Client: The target is a head-tail joining protein from a viral metagenome: MGFATARSGAVASVFNNMGAAATFIPLSGNAVSCTVRLKHEDAALPGGYEALVQARKYTIRYQISDINRNVYDGEYFEISGTRYYCGEMIDTENPDLTRKVAVTIE

The starting minibinder is: HHHHSSSKVKKLIKKVQKKEKKLLKAVKKKASKKELKKVIKDANDEITDEMLDALEEEDLTQEDLQEIMNIFLKFSMMKDIKDAIKAAAKQ

Predicted complex (target, then binder):
């Protein structure tokens, strides 16, 4: 097994064990089943003050093997009945393996 | 024998050590199960992001990949509350 395959397999293993099942809803075409990494930007702050100051902000990291493109405004991920609407893309170290998008609950 | 860990692997190791210390402290002060689950969840979330960032590093070596996957295996085996309590109690 070559290094590139071992690396992508390692990424997939992390998502399969540590990620969440999601459905990606594109503007056109069929919904896509995927495994994503949802990060809660306002979690764990003392007093809860920062959680209430601005709209709750999240990021979703997804695998290119699940969604082989950027995602755009108007598209959303559904995780456990909650819709996370796509905003701006956020750089990752290797965009051929994973990509990140800022998302908001509406 | 000689190994040069990448900066992201070193950062991952430091974060794992920090989260293990935080979990141990919570166990020693007899934190509730709800608080322990939150500490474990927060640790898992932060370590997972660092793991993915390290795996994506441009200069990643085979030794780095193996080190990350050893950390992943150890961490995924300790992620539920029972395993976290056992690990902390051995301290």
């Amino acid at each position: 097994m070559g290094f590139a395959t071992a690396r992508s397999g390692a990424v997939a293993s992390v998502f399969n064990n540590m990620g969440a099942a999601a459905t990606f809803i594109p503007l056109s075409g069929n919904a896509v089943s995927c495994t994503v990494r949802l990060k809660h930007e306002d979690a764990a702050l003392p007093g809860g003050y920062e959680a209430l100051v601005q709209a709750r902000k999240y990021t979703i990291r997804y695998q290119i093997s699940d969604i082989n493109r950027n995602v755009y405004d108007g598209e959303y991920f559904e995780i456990s009945g909650t819709r996370y609407y796509c905003g701006e893309m956020i750089d990752t170290e290797n965009p051929d393996l994973t990509r990140k998008v800022a998302v908001t609950i509406e | 024998h000689h190994h040069h860990s990448s900066s992201k692997v070193k950062k991952l190791i430091k974060k794992v050590q920090k989260k293990e210390k935080k979990l141990l402290k919570a166990v020693k002060k007899k934190a509730s199960k709800k608080e322990l689950k939150k500490v474990i969840k927060d640790a898992n979330d932060e370590i997972t992001d660092e793991m993915l960032d390290a795996l994506e590093e441009e200069d990643l070596t085979q030794e780095d990949l193996q080190e990350i996957m050893n950390i992943f295996l150890k961490f995924s085996m300790m992620k539920d509350i029972k395993d976290a309590i056992k690990a902390a109690a051995k301290q």

Consultant: Every structure and binding outcome here is a computed prediction, with no experiment behind it.

Client: What do the binder mutations Q62P and E67L do?

Consultant: Q62 grazes target F3, while E67 has no lasting target contact. Predicted binding is essentially unchanged. P62 rests against F3 and L67 makes no steady contact, so the starting design remains the incumbent, our running best.

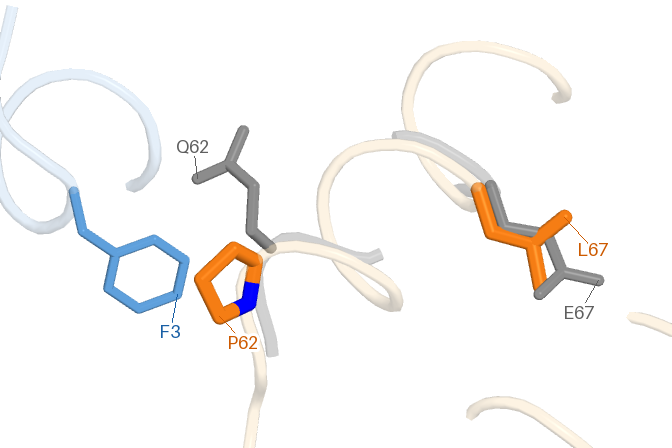
Q62P and E67L with target F3; close-ups show old side chains in gray, new ones in orange and target residues in blue. Only one of the repeated predictions is pictured each time, with dashes for its possible hydrogen bonds; the text goes by what most predictions agree on, which may be fewer bonds.

Client: What about D49Y with L52D?

Consultant: In the binder's second helix, D49 forms salt bridges with target R37 and K39, and L52 sits against target V11, V14, F15 and R61. This mutant is far less likely to bind, by the model, and has no reliable placement. Losing an ion-pairing acid and putting charge on a greasy patch could both be costly.

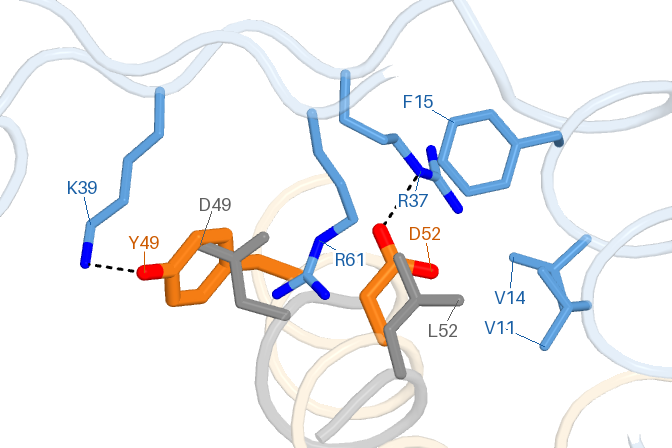
L52D and D49Y with target V11, V14, F15, R37, K39 and R61.

Client: And Q62R, M69I and F72L?

Consultant: Along the binder's third helix, Q62 brushes target F3, M69 meets A10, and F72 covers S13, V14, N17 and M18. The prediction is a tie. R62 leans on F3, I69 hardly reaches A10, and L72 shifts to A10, S13 and V14. Binder M51 gains contact with V14 and M18, perhaps compensating.

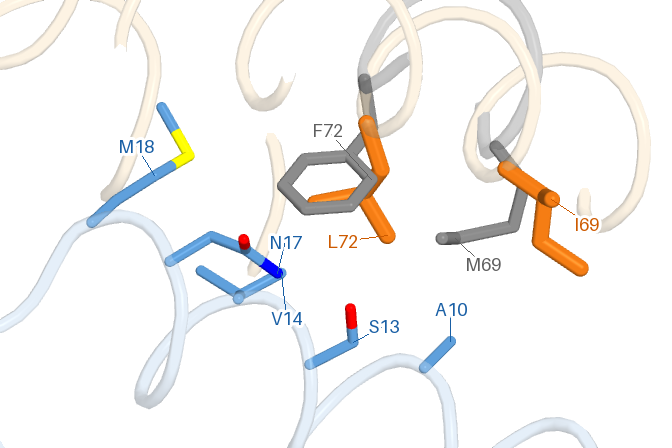
F72L and M69I with target A10, S13, V14, N17 and M18.

Client: How do L52Y, E56Q and Q62W fare?

Consultant: L52 occupies the target's hydrophobic patch and Q62 skims its F3. E56 pairs with target R61 and hydrogen-bonds to T98 and the backbone of E93 and N94. The modelled interaction gets much weaker. Y52 loses V11 and V14, and Q56 keeps only the T98 bond. Those losses probably outweigh W62's wider contact with target G2, F3 and A6.

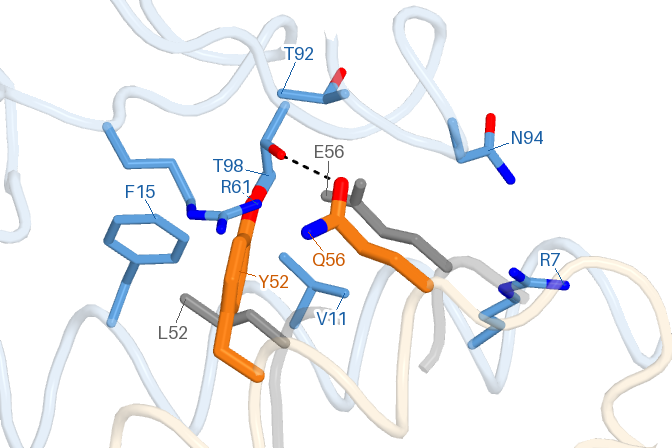
E56Q and L52Y with target residues including V11, F15, R61 and T98.

Client: Suppose D45S comes with T48S?

Consultant: D45 holds target R37 through a salt bridge and a backbone hydrogen bond; T48 touches R37 and M18. Expected affinity stays level. Both serines hydrogen-bond to R37, which may offset the missing charge pair.

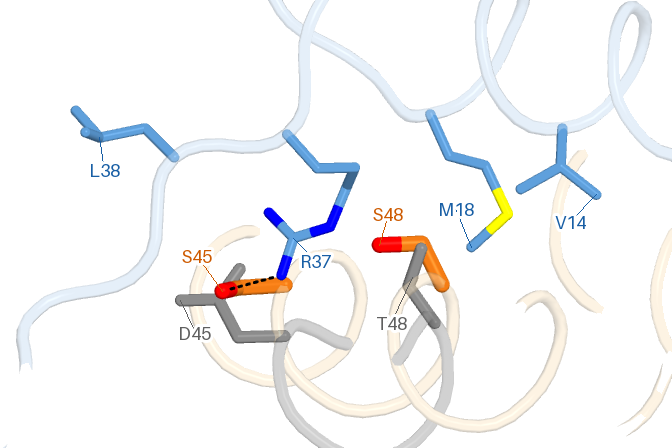
T48S and D45S with target V14, M18, R37 and L38.

Client: What happens with K8H and E56N?

Consultant: K8, in the binder's first helix, pairs with target E93, while E56 links target R61 to the loop around N94. The model sees little difference. H8 loses its partner, but N56 hydrogen-bonds to target R7, L97 and T98. Apparently neither salt bridge is indispensable when other polar contacts form.

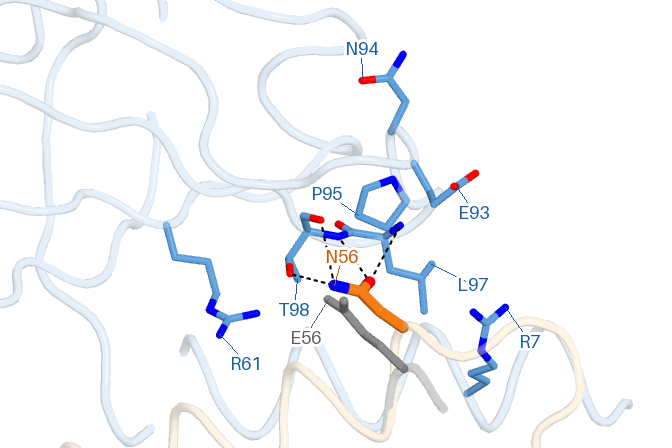
E56N with target R7, R61, E93, N94, P95, L97 and T98.

Client: And M69I with F72L, leaving Q62 alone?

Consultant: M69 and F72 lie along the target helix between A10 and M18. This mutant draws level in the prediction. I69 only skims A10, and L72 meets A10 and V14, suggesting that position 72 can manage without an aromatic ring.

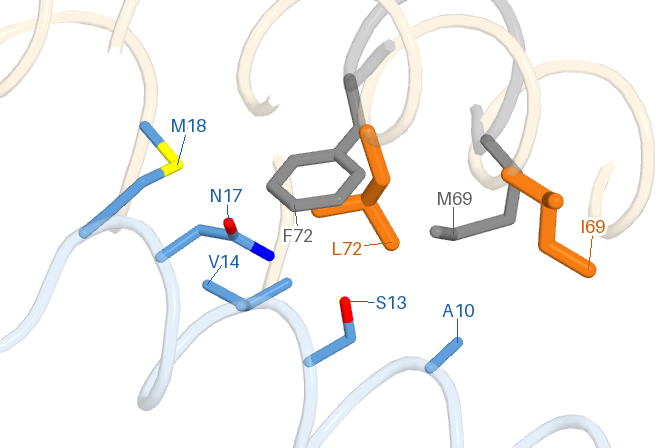
F72L and M69I with target A10, S13, V14, N17 and M18.

Client: What of D53W, L55N and E56K?

Consultant: D53 and E56 both pair with target R61. L55 rests on target A10 and V11, its backbone bonded to R7. The result is a far poorer predicted binder, with no trustworthy docking geometry. Plausibly, replacing both acids, one with a positive charge, disfavors R61, while asparagine suits the nonpolar surface badly.

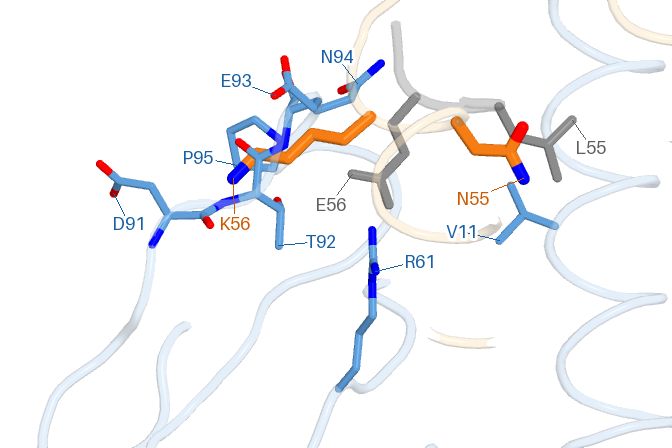
E56K and L55N overlaid on the incumbent's pose, with target residues including V11, R61 and E93.

Client: How about E56W and L65I?

Consultant: E56 makes its polar network at the target loop, and L65 nestles against target F3, A6 and R7. The pair is expected to reduce affinity sharply, and the model finds no dependable arrangement. Tryptophan may be too bulky for that polar site, though L65I could contribute.

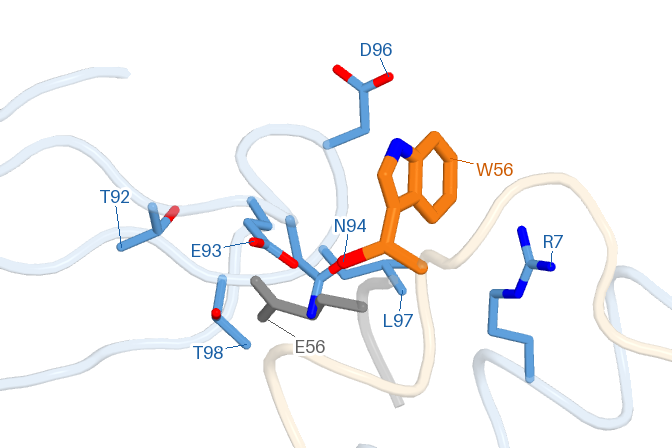
E56W with target R7, T92, E93, N94, D96, L97 and T98.

Client: What does T48S do alongside Q62P?

Consultant: T48 contacts target M18 and R37; Q62 just reaches target F3. This mutant comes out ahead in the prediction and becomes the incumbent, carrying both mutations forward. S48 adds a hydrogen bond to R37, and P62 settles on F3. Binder N44 also bonds to M18's backbone, while I47 meets M18 and M51 meets V14. A closer fit may explain it, but each mutation appeared in an earlier tie, so neither earns sole credit.

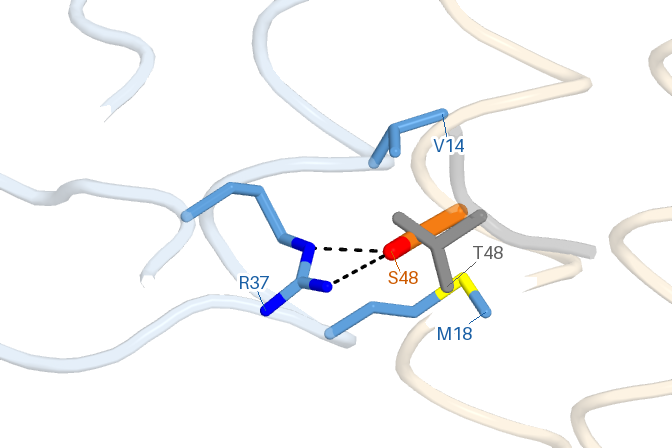
T48S with target V14, M18 and R37.

Client: On that background, L52F and K82L?

Consultant: L52 contacts target V11, V14, F15 and R61; K82 has no regular partner. Predicted affinity hardly moves. F52 keeps those contacts and adds target R37, while L82 stays unengaged. The patch seems to accept a larger side chain that is wholly nonpolar.

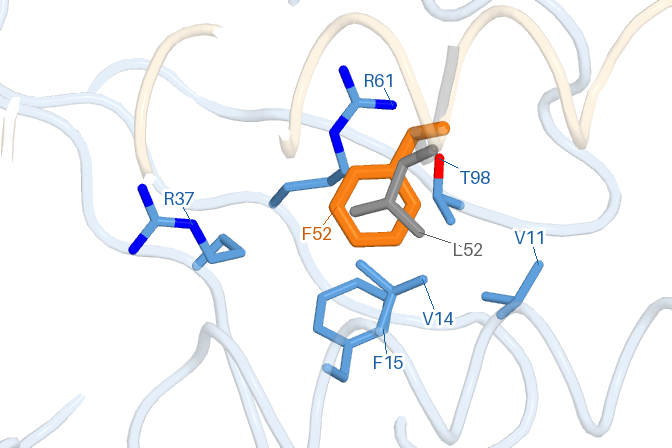
L52F with target V11, V14, F15, R37, R61 and T98.

Client: And E58P, F72I and K79L?

Consultant: Loop residue E58 brushes target R7, F72 spans target S13 to M18, and K79 bonds to target N17's backbone. The modelled interaction is about as strong as before. P58 still grazes R7, and I72 gives up M18, but L79 and binder M51 now touch it, possibly making up the difference.

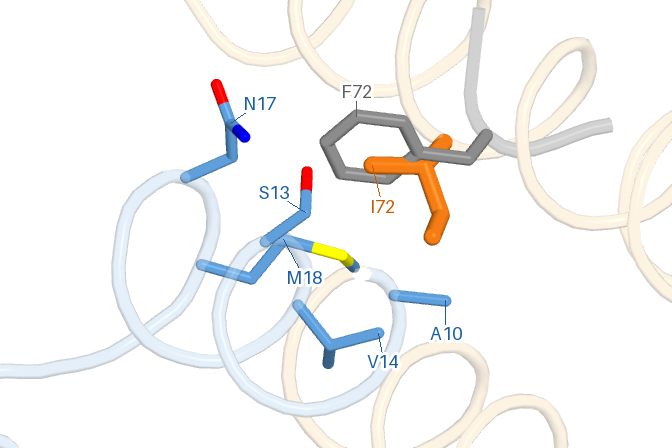
F72I with target A10, S13, V14, N17 and M18.

Client: What follows from L55F with E56D?

Consultant: L55 sits on target A10 and V11, and E56 engages target R61 and the loop. This mutant falls far behind in the prediction. F55 adds target V14, but D56 loses the loop hydrogen bonds and binder N44 lets go of M18. The larger ring might displace the helix, or the shorter acid might fall short.

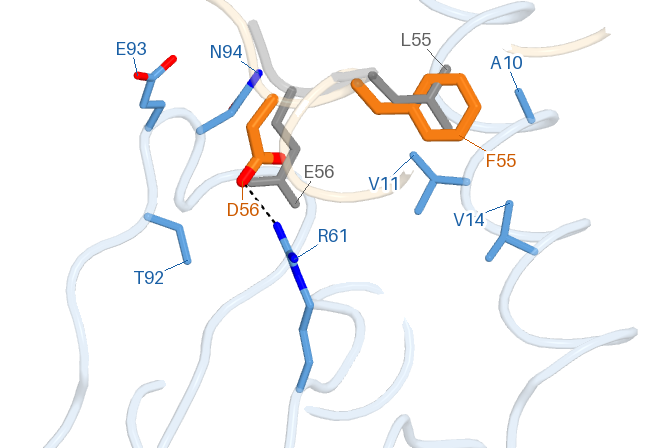
E56D and L55F with target residues including A10, V11, V14, R61 and N94.

Client: What about F72Y and K79E?

Consultant: F72 lies across the target helix, and K79 bonds to the backbone of its N17. Together they are expected to reduce affinity. Y72 retains its contacts and adds a hydrogen bond to N17, but E79 disengages and binder I47 loses M18. Glutamate cannot donate lysine's hydrogen bond, though leucine was tolerated, so the negative charge may matter more.

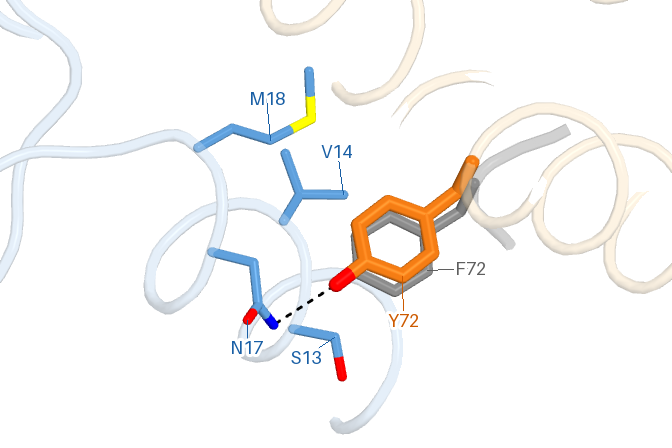
F72Y with target S13, V14, N17 and M18.

Client: And D42K with D49E?

Consultant: D42 makes no steady contact; in the incumbent, D49 pairs with target K39, R61 and K100. Binding is about equally likely, by the model. K42 stays free, and E49 trades K39 for R37. This basic cluster appears to accept either acid.

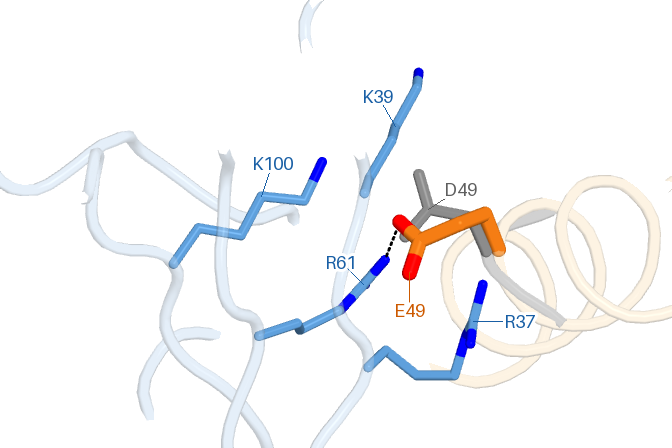
D49E with target R37, K39, R61 and K100.

Client: How does E56D behave with M69I?

Consultant: E56 ties target R61 to the loop, and M69 touches target A10. The prediction shows no real change. I69 makes only glancing contact, while D56 keeps the salt bridge and the hydrogen bonds to target E93, N94 and T98. Aspartate can therefore reach, which points suspicion at L55F in the earlier pairing.

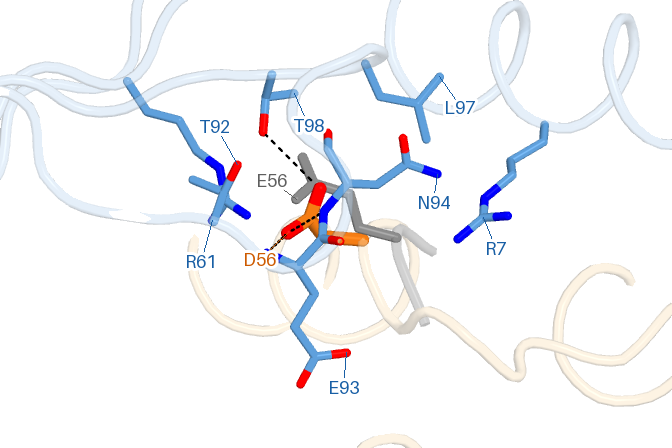
E56D with target residues including R61, E93, N94 and T98.

Client: What do I47M, L60I and K79E give?

Consultant: I47 touches target M18, loop residue L60 rests on target F3 and R7, and K79 bonds to target N17. They give a much poorer predicted binder. I60 keeps its partners, but M47 and E79 have none, and binder L55 loses its bond to R7. Weakening the hold around N17 and M18 is a plausible cause, though no mutation is isolated.

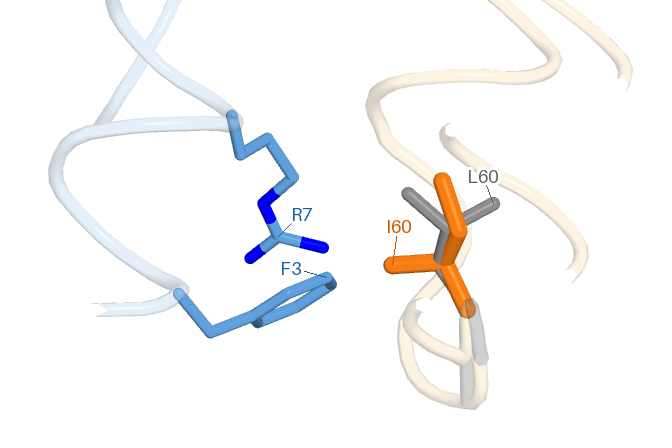
L60I with target F3 and R7.

Client: And L55T with E57K?

Consultant: Both residues bond to target R7 through their backbones, and L55 also covers target A10 and V11. The modelled interaction becomes far weaker. The backbone bonds survive, but T55 loses A10, and K57 pairs with target E93 while binder K8 loses that partner. Threonine, smaller and less suited to helices, probably fills leucine's place poorly.

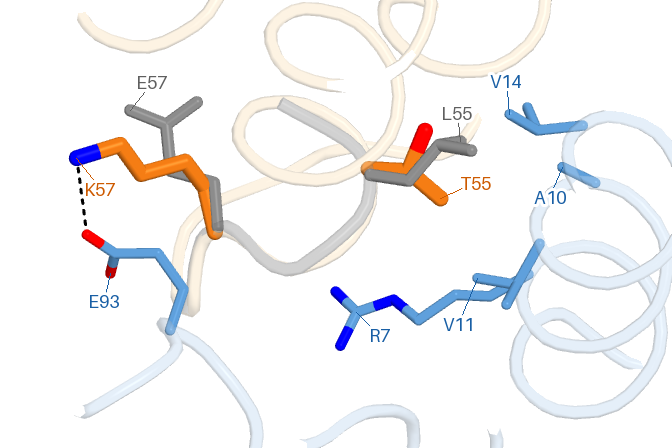
L55T and E57K with target R7, A10, V11, V14 and E93.

Client: What about D49E, F75W and D83R?

Consultant: D49 pairs with target K39, R61 and K100, F75 leans on target M18, and D83 has no steady partner. The combination is expected to enhance affinity and becomes the incumbent. E49 bridges target R37, R61 and K100, W75 scarcely touches M18, and R83 stays free. These contacts do not explain the gain, especially as D49E appeared in an earlier tie.

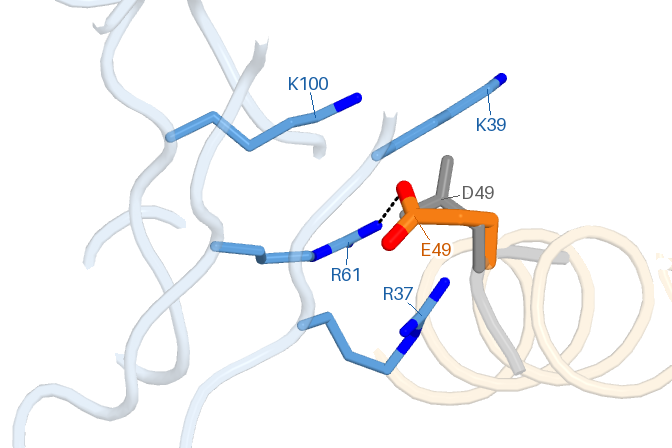
D49E with target R37, K39, R61 and K100.

Client: Which design is best overall?

Consultant: That one, a better predicted binder than the start, with a confidently modelled interface. It carries T48S, D49E, Q62P, F75W and D83R: HHHHSSSKVKKLIKKVQKKEKKLLKAVKKKASKKELKKVIKDANDEISEEMLDALEEEDLTPEDLQEIMNIFLKWSMMKDIKRAIKAAAKQ

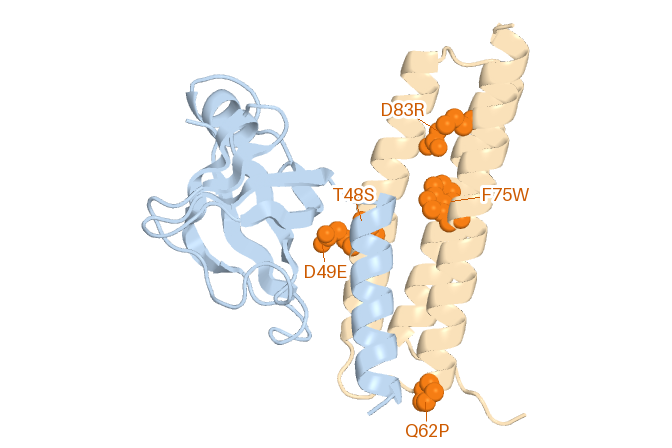
The final complex, with the target pale blue, the binder pale orange and side chains differing from the start as orange spheres.

Client: So what does this target want from a binder?

Consultant: The predictions favor nonpolar cover for the target helix from F3 to M18: leucine or phenylalanine at binder position 52, leucine at 55, and a hydrophobic residue at 72, supported by I47, M51, L60 and L65. Every mutant replacing L55 fell far behind, although each carried other mutations.

Beside that surface, they favor acids at binder positions 49 and 53 facing the target's basic residues, and hydrogen-bonding groups at 45 and 48 for target R37. Position 56 suits glutamate, aspartate or asparagine, bonded into the target loop. Serine at 48 with proline at 62 is favored as a pair.

Judging from mutations made in combination, the predictions argue against aspartate or tyrosine at binder position 52, lysine, tryptophan or possibly glutamine at 56, and glutamate at 79.